# An antibody Fv against a bacterial DUF1858 domain-containing protein

Target sequence: MAEAVKAAEPFEVTKATTMGEMLAHDMGIAQVLMRSGMHCVGCPSSIGESLEDACAVHGLDADQVLAAIKEYLAGR

Starting heavy (HC) and light (LC) chains, each numbered sequentially: VH: EVKLVESGGGLVKPGGSLKLSCAASGFTDDLYYLSWVRQTADKRLEWVASIFLEIFIHYSGSVKGRFTISRDIARNILYLQMSSLRSEDTAMYYCARRDIYIQGLDYWGQGTLVTVSA VL: DVVVTQTPLSLPVSLGDQASISCRSSQSLLRSNGHANLEWYLQKPGQSPKLLIYKVSNRFSGVPDRFSGSGSGTDFTLKISRVEAEDLGVYYCFQIQGEPQTFGGGTKLEIK

Backbone model:
């Protein structure tokens, strides 16, 4: 079941992508988020928030964080 | 249909150990937290631990260092390894799911009773 | 820790009454995106808790519209517009903003 779900996931990340979807796609995104200043990565309170909403909660620029995520995904 | 079934409860002396299991079925993805929530005889509910995927793990302060939450993703089983048990750990232990979109504990098992007594 | 405090602890009612249960948080649960992570659960005798309301005011699937949740920041309310016998039990609020995640102490809805 988990393998089939991962195979069906969209691979393009946007500001609308939820934190849980990104982390389920690639857990290395957690490190990118932490380096960007997001200290509560994977928390139940934020796991269902979009990247944009989670960035707003942490006072982060969602465009910059998204770019960092895309750079990480491209280099793996 | 989502179904959660706990097992492994029983009577144990203080300082002892138990391992609880929660068999999960009917899930269509892995976008959820699994949690242990316990209920003491006075009906208070206490969140115990949660796990998302295999790495995002959270414990209540009352059990940190004594309990370990884990899961077998292939079999879809959630575990709670309890060590150094105390009388205050006596409770009905529930397994519950938190879907990331709903963000509430939308499915609960029936519970398994743990009694810690001399 | 974020403490959530429910009042009253016991709420005797007659069937058909309106009931109101309060949950107050020691810290604001409001996120900067306008959402708050406050939930309500009902535990009927002999059963596991069941989700009623998530994110303050969203009714979970199958929950009758006589249940409504409201509130902001630190003060939250669950209302039942016309109490039915199936509504009797213990109600809990639950916050997941901070760790530990914490339940309120419960409110027993019972017949006068």
């Amino acid at each position: 079941m988990a393998e089939a779900v991962k195979a069906a996931e969209p691979f393009e990340v946007t500001k609308a992508t939820t934190m849980g979807e990104m982390l389920a796609h690639d857990m290395g995104i957690a490190q990118v988020l932490m380096r960007s200043g997001m200290h509560c990565v994977g928390c139940p309170s934020s796991i269902g928030e979009s990247l944009e909403d989670a960035c707003a909660v942490h006072g982060l620029d969602a465009d910059q964080v998204l770019a960092a995520i895309k750079e990480y995904l491209a280099g793996r | 249909e989502v179904k959660l079934v706990e097992s492994g409860g029983g009577l144990v002396k203080p300082g002892g150990s138990l391992k609880l299991s929660c068999a999960a079925s009917g899930f269509t993805d892995d976008l959820y937290y699994l949690s242990w929530v316990r209920q003491t005889a006075d009906k208070r509910l206490e969140w115990v631990a949660s796990i998302f995927l295999e790495i995002f793990i959270h414990y209540s302060g009352s059990v940190k260092g004594r309990f370990t939450i884990s899961r077998d993703i292939a079999r879809n089983i959630l575990y709670l390894q309890m060590s150094s048990l105390r009388s205050e750990d006596t409770a009905m232990y529930y397994c519950a799911r938190r879907d990331i979109y709903i963000q509430g504990l939308d499915y609960w098992g029936q519970g398994t009773l743990v009694t810690v007594s001399a | 820790d974020v403490v959530v405090t429910q009042t009253p602890l016991s709420l005797p009612v007659s069937l058909g009454d309106q009931a109101s249960i309060s949950c107050r948080s020691s810290q604001s649960l409001l996120r900067s995106n306008g959402h708050a992570n406050l939930e309500w659960y009902l535990q009927k005798p002999g059963q596991s808790p069941k989700l009623l309301i998530y994110k303050v005011s969203n009714r979970f699937s199958g929950v009758p519209d006589r249940f409504s949740g409201s509130g902001s920041g630190t003060d939250f309310t669950l209302k039942i517009s016309r109490v039915e016998a199936e509504d009797l039990g213990v109600y809990y609020c639950f916050q997941i903003q901070g760790e530990p995640q914490t339940f309120g102490g419960g409110t027993k809805l019972e017949i006068k």

All structures and changes in binding described here were computed, and none was measured.

## The heavy-chain loops and the target's G42–P44 stretch

The first candidate, HC T28Y with HC D29I, ranked lower than the starting design. Neither original CDR-H1 residue had a consistent contact with the target, and the mutant could not be placed with confidence, so the contacts offered no explanation.

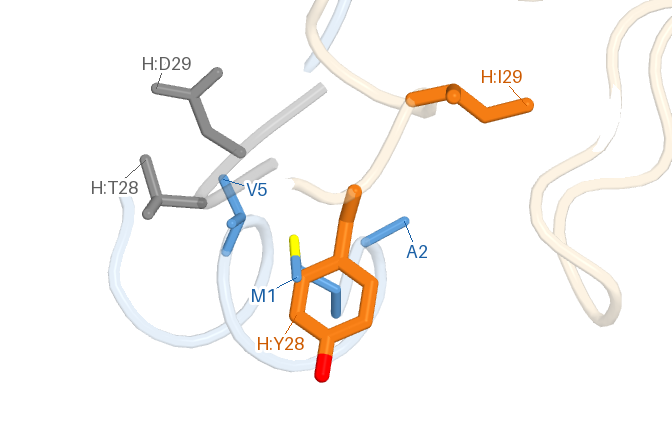
HC T28Y and D29I laid onto the earlier pose with target M1, A2 and V5, showing old side chains in gray, new ones in orange and target residues in blue. Here and below, any dashes link polar atoms that lie close in one sampled model; the text goes by what most predictions agree on, which may be fewer bonds.

HC H58F with LC N33K gave a better predicted binder and became the parent sequence. In CDR-H2, the phenylalanine kept the histidine's contacts with target C43 and P44 and reached G42 as well. In CDR-L1, the lysine gave up a hydrogen bond to target E49 and contact with V57, but formed a salt bridge with D53. A nonpolar ring against proline and a positive charge beside aspartate both made chemical sense, and either could have supplied the gain.

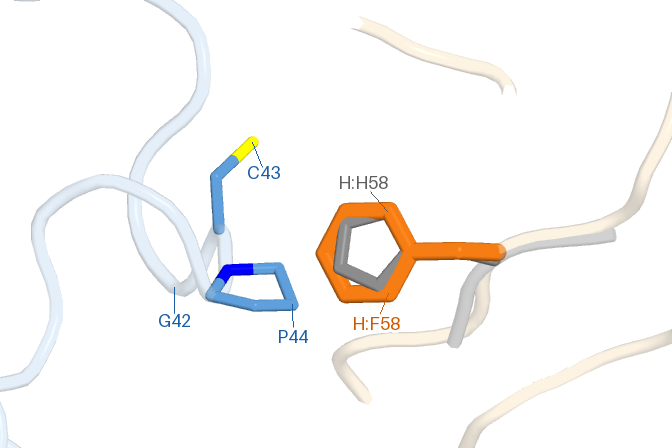
HC H58F with target G42, C43 and P44.

Combining HC F52H with LC Q101M was predicted to be severely damaging. The histidine still met target I47, as the phenylalanine had, and the CDR-L3 methionine lay more firmly against target P44 than the glutamine. A polar ring may have suited isoleucine less well, but the contacts did not account for so large a drop.

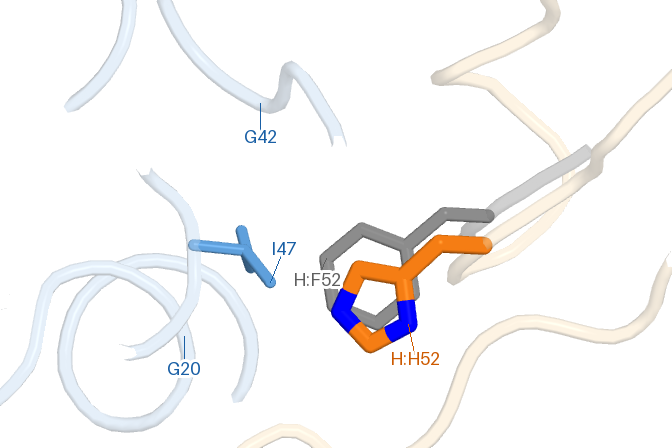
HC F52H with target G20, G42 and I47.

The candidate carrying HC F56I and LC R31S ranked lower. HC F56 had spanned target L23, A30, V41 and G42, whereas isoleucine reached only M27 and G42. Serine lost the arginine's salt bridge to target E49 and its contacts with S46 and V57. Both side chains were probably too short, though their costs could not be separated.

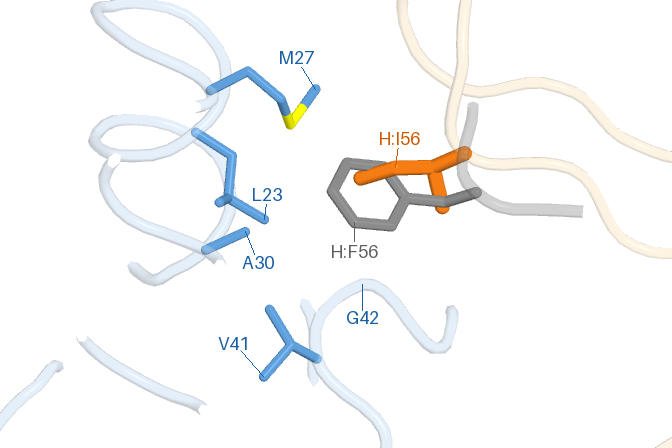
HC F56I with target L23, M27, A30, V41 and G42.

HC L53M and HC F56Y together were predicted to be tolerated, and the parent sequence stayed unchanged. Methionine retained target A24 but lost L23. Tyrosine kept L23 and A30, trading V41 and G42 for a hydrogen bond to the L23 backbone, which suggested that this patch could accept either aromatic ring.

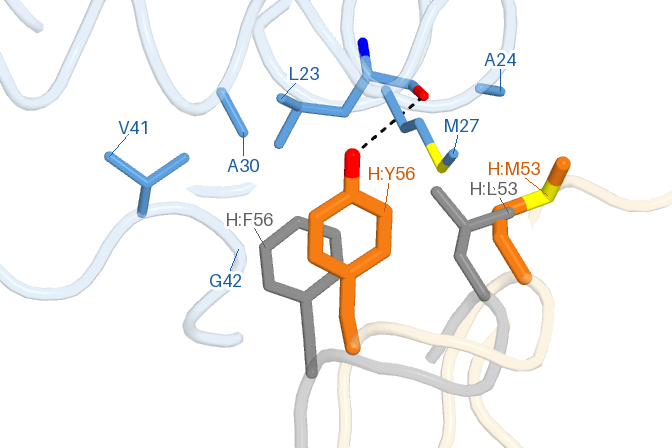
HC L53M and F56Y with target L23, A24, M27, A30, V41 and G42.

A much poorer predicted binder came from HC Y33W with LC E99P. The CDR-H1 tyrosine had hydrogen-bonded to the backbone of target G42 and C43. Tryptophan covered those residues, along with P44 and I47, but made neither bond, perhaps leaving backbone groups buried without partners. LC 99 merely shifted from grazing target P44 to grazing C40, although proline could also have strained CDR-L3.

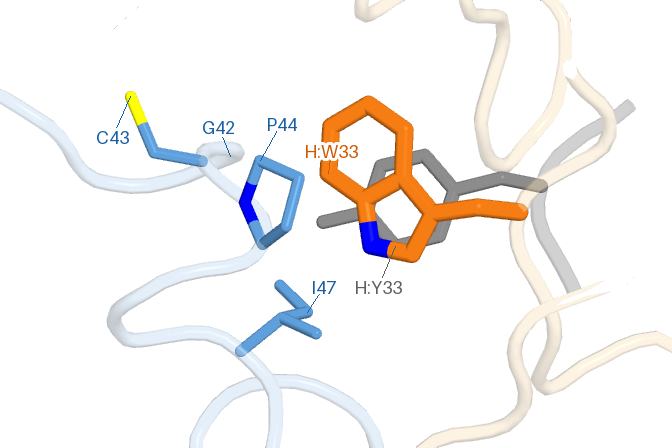
HC Y33W with target G42, C43, P44 and I47.

## Around target G20, M27 and I47

HC F52Y with HC I55T ranked higher, and both mutations were carried forward. Tyrosine preserved the contact with target I47, added one with G20 and hydrogen-bonded to that glycine's backbone. Threonine stayed against target M27, as isoleucine had, and HC F56 now touched M27 too. The new hydrogen bond was a plausible source of the gain, but it was not tested alone.

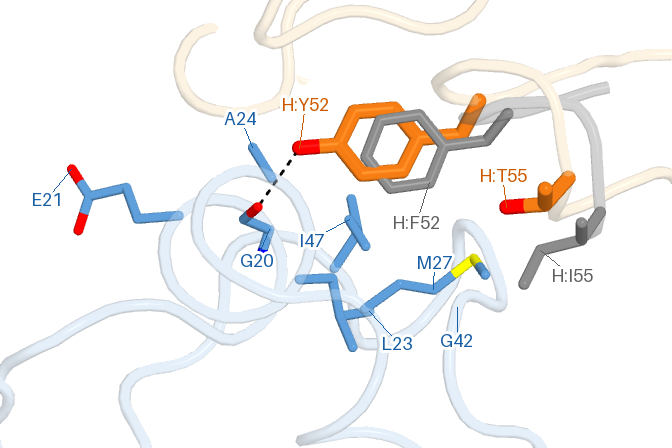
HC F52Y and I55T with target G20, E21, L23, A24, M27, G42 and I47.

Pairing HC Y33H with HC R98Q was predicted to be advantageous, making this the new parent sequence. Histidine lost the bond to target C43 but kept the one to the G42 backbone, and still rested against P44 and I47. Position 98 in CDR-H3 only brushed target P44 before and after, while HC Q103 gained a hydrogen bond to the P44 backbone and LC Q101 closed against that residue. The smaller side chains may have let their neighbours settle around the target loop.

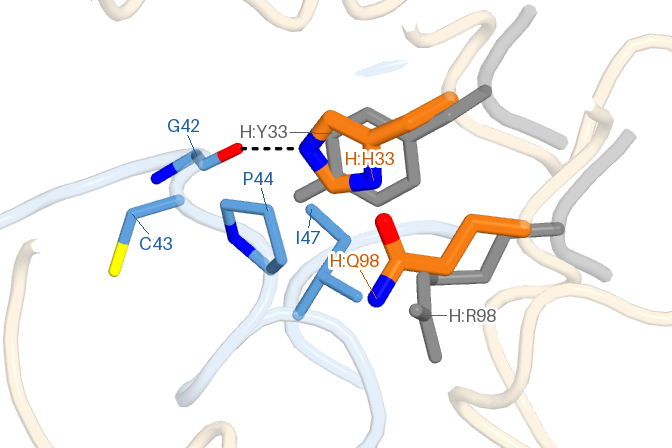
HC Y33H and R98Q with target G42, C43, P44 and I47.

With HC L53F and LC R31Y, the design was a poorer predicted binder. Phenylalanine simply reproduced the leucine's contact with target A24. Tyrosine lay against target E49 and V57 but could not replace the arginine's salt bridge to E49. That lost charge pair may have outweighed new hydrogen bonds from LC E99 to target S45.

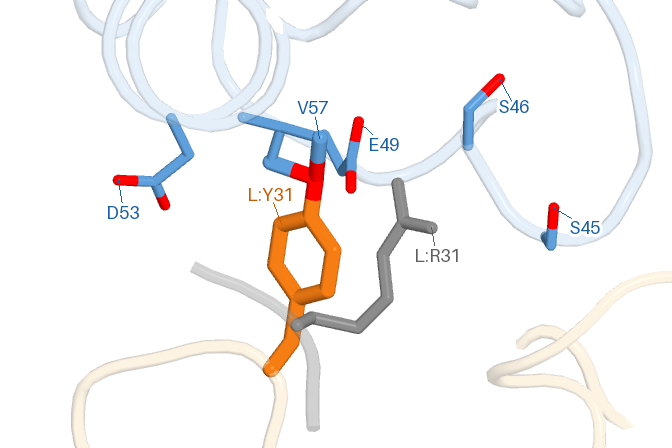
LC R31Y with target S45, S46, E49, D53 and V57.

HC F56L plus LC I96Q also ranked lower. Of the phenylalanine's partners, target L23, M27, A30 and G42, leucine held only M27, and HC T55 lost its own contact there. LC 96 remained at the fringe of target P44 and S45. As with isoleucine earlier, a branched side chain at HC 56 seemed unable to cover the surface that a ring did.

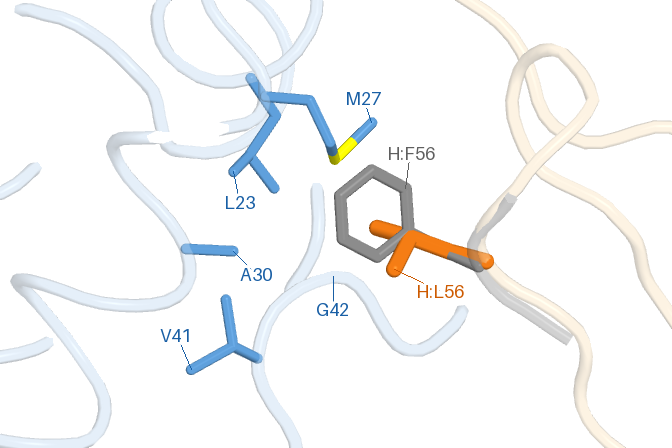
HC F56L with target L23, M27, A30, V41 and G42.

The mutations HC H33G and HC T55S were predicted to be highly damaging, and no reliable pose emerged. Glycine removed the ring that had bonded to target G42 and touched P44 and I47, while serine removed a methyl group beside M27. The missing ring was the likelier cause, though that remained an inference.

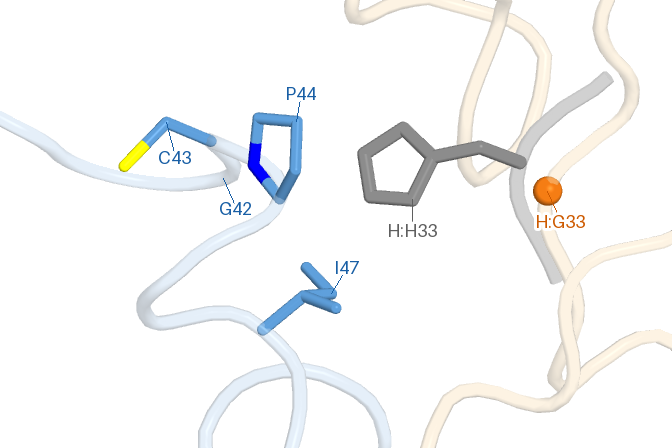
HC H33G with target G42, C43, P44 and I47.

## The light-chain loops, CDR-H3 and the target's acidic residues

LC S32A with LC P100I produced a better predicted binder and replaced the parent sequence. Serine had only skimmed target D53, A56 and V57, whereas alanine sat against D53. LC 100 made no lasting contact as either residue. Nearby, LC R31 gained contact with target S45, LC N37 bonded to the S45 backbone, and LC I96 met P44, so the benefit may have come indirectly, through better-seated loops.

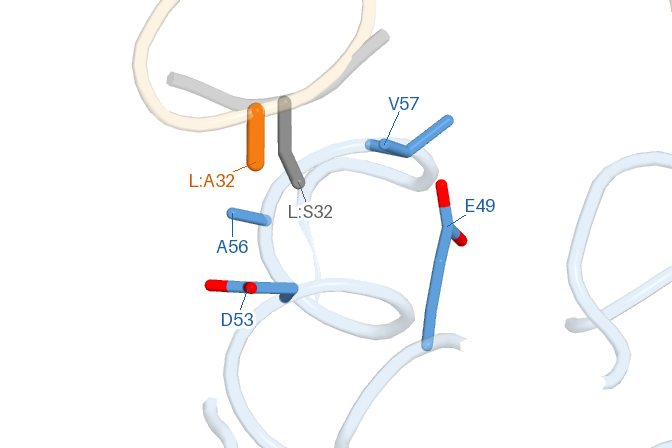
LC S32A with target E49, D53, A56 and V57.

Next, HC I100T with LC R31L ranked lower. In CDR-H3, threonine kept the isoleucine's contact with target I47 but no longer reached G20. The arginine had touched target S45 and V57 and paired with E49, while the uncharged leucine made only glancing contact with S45 and E49. Either loss could have mattered.

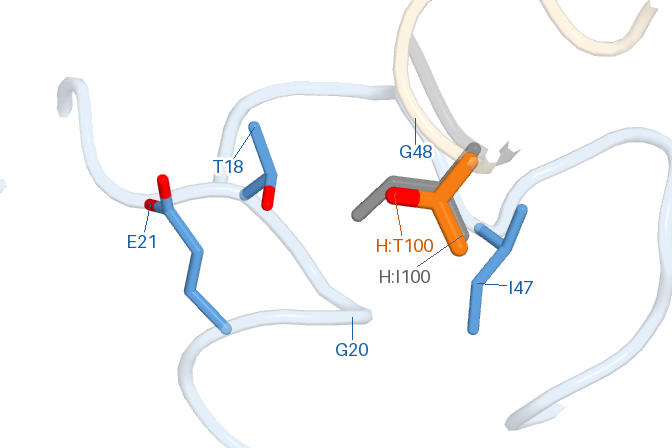
HC I100T with target T18, G20, E21, I47 and G48.

LC R31L, this time with HC Y101S, was again predicted to be damaging. The CDR-H3 tyrosine had covered target T18 and E21 and hydrogen-bonded to E21, but neither serine nor leucine maintained any contact. Every replacement of LC R31 had now lost the E49 salt bridge and ranked lower, although always alongside another mutation.

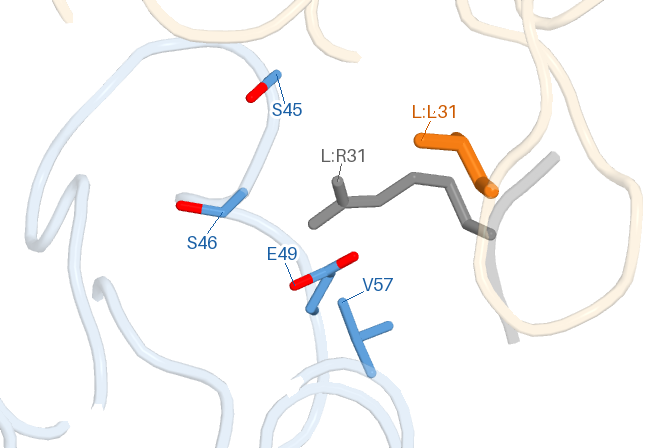
LC R31L with target S45, S46, E49 and V57.

LC K33R with LC G98A ranked about level with the parent sequence and was not kept. Arginine preserved the salt bridge to target D53, though with less close packing than lysine. In CDR-L3, alanine retained the glycine's main-chain hydrogen bonds to target S45, consistent with there being room for a methyl group.

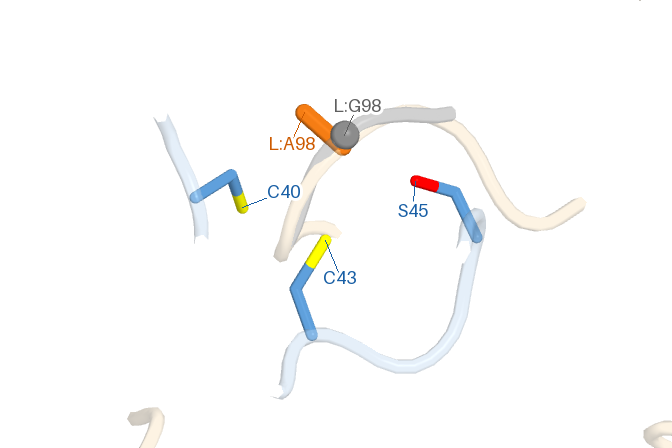
LC G98A with target C40, C43 and S45.

HC Y52K with LC G98P gave a far poorer predicted binder, whose position on the target was uncertain. Lysine replaced the ring that had touched target G20 and I47 and bonded to the G20 backbone. Proline, lacking an amide hydrogen and restricting the main chain, could have disrupted the bonds to target S45. Either change might have been enough.

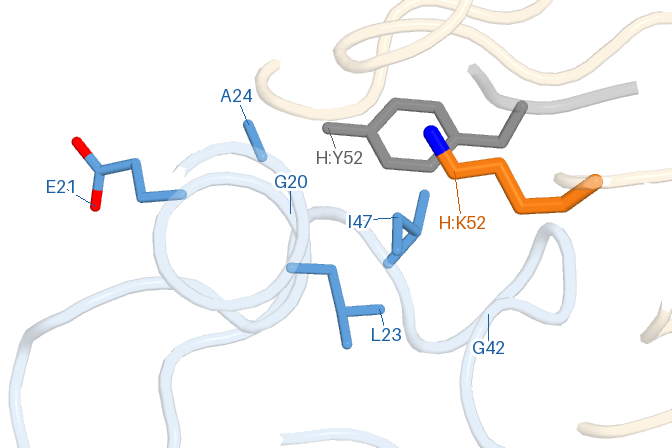
HC Y52K with target G20, E21, L23, A24, G42 and I47.

## The whole interface

The best design carried HC Y33H, F52Y, I55T, H58F and R98Q, with LC S32A, N33K and P100I. It ranked far higher than the starting design, and its interface was predicted with confidence.

Final sequences: VH: EVKLVESGGGLVKPGGSLKLSCAASGFTDDLYHLSWVRQTADKRLEWVASIYLETFIFYSGSVKGRFTISRDIARNILYLQMSSLRSEDTAMYYCARQDIYIQGLDYWGQGTLVTVSA VL: DVVVTQTPLSLPVSLGDQASISCRSSQSLLRAKGHANLEWYLQKPGQSPKLLIYKVSNRFSGVPDRFSGSGSGTDFTLKISRVEAEDLGVYYCFQIQGEIQTFGGGTKLEIK

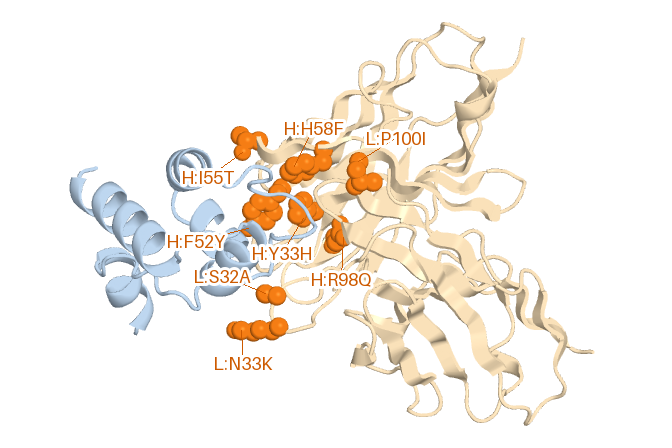
The final complex, with the target in pale blue, the binder in pale orange and side chains that differ from the start as orange spheres.

Since mutations came in pairs, preferences at single positions were inferred. The predictions favored rings against the target's nonpolar surface and exposed backbone: histidine at HC 33 bonding to G42, tyrosine at HC 52 by G20 and I47, phenylalanine or tyrosine at HC 56 over the patch around L23 and A30, and phenylalanine at HC 58 against G42–P44. HC I100 and Y101 covered target G20, I47, T18 and E21.

On the acidic side, the predictions favored positive charges, with arginine at LC 31 for target E49 and lysine or arginine at LC 33 for D53. Glycine or alanine at LC 98 preserved the main-chain bonds to target S45.

The changes to avoid, by the same predictions, were tryptophan or glycine at HC 33, histidine or lysine at HC 52, branched aliphatic residues at HC 56, smaller side chains at HC 100 and 101, an uncharged LC 31, and proline at LC 98 or 99.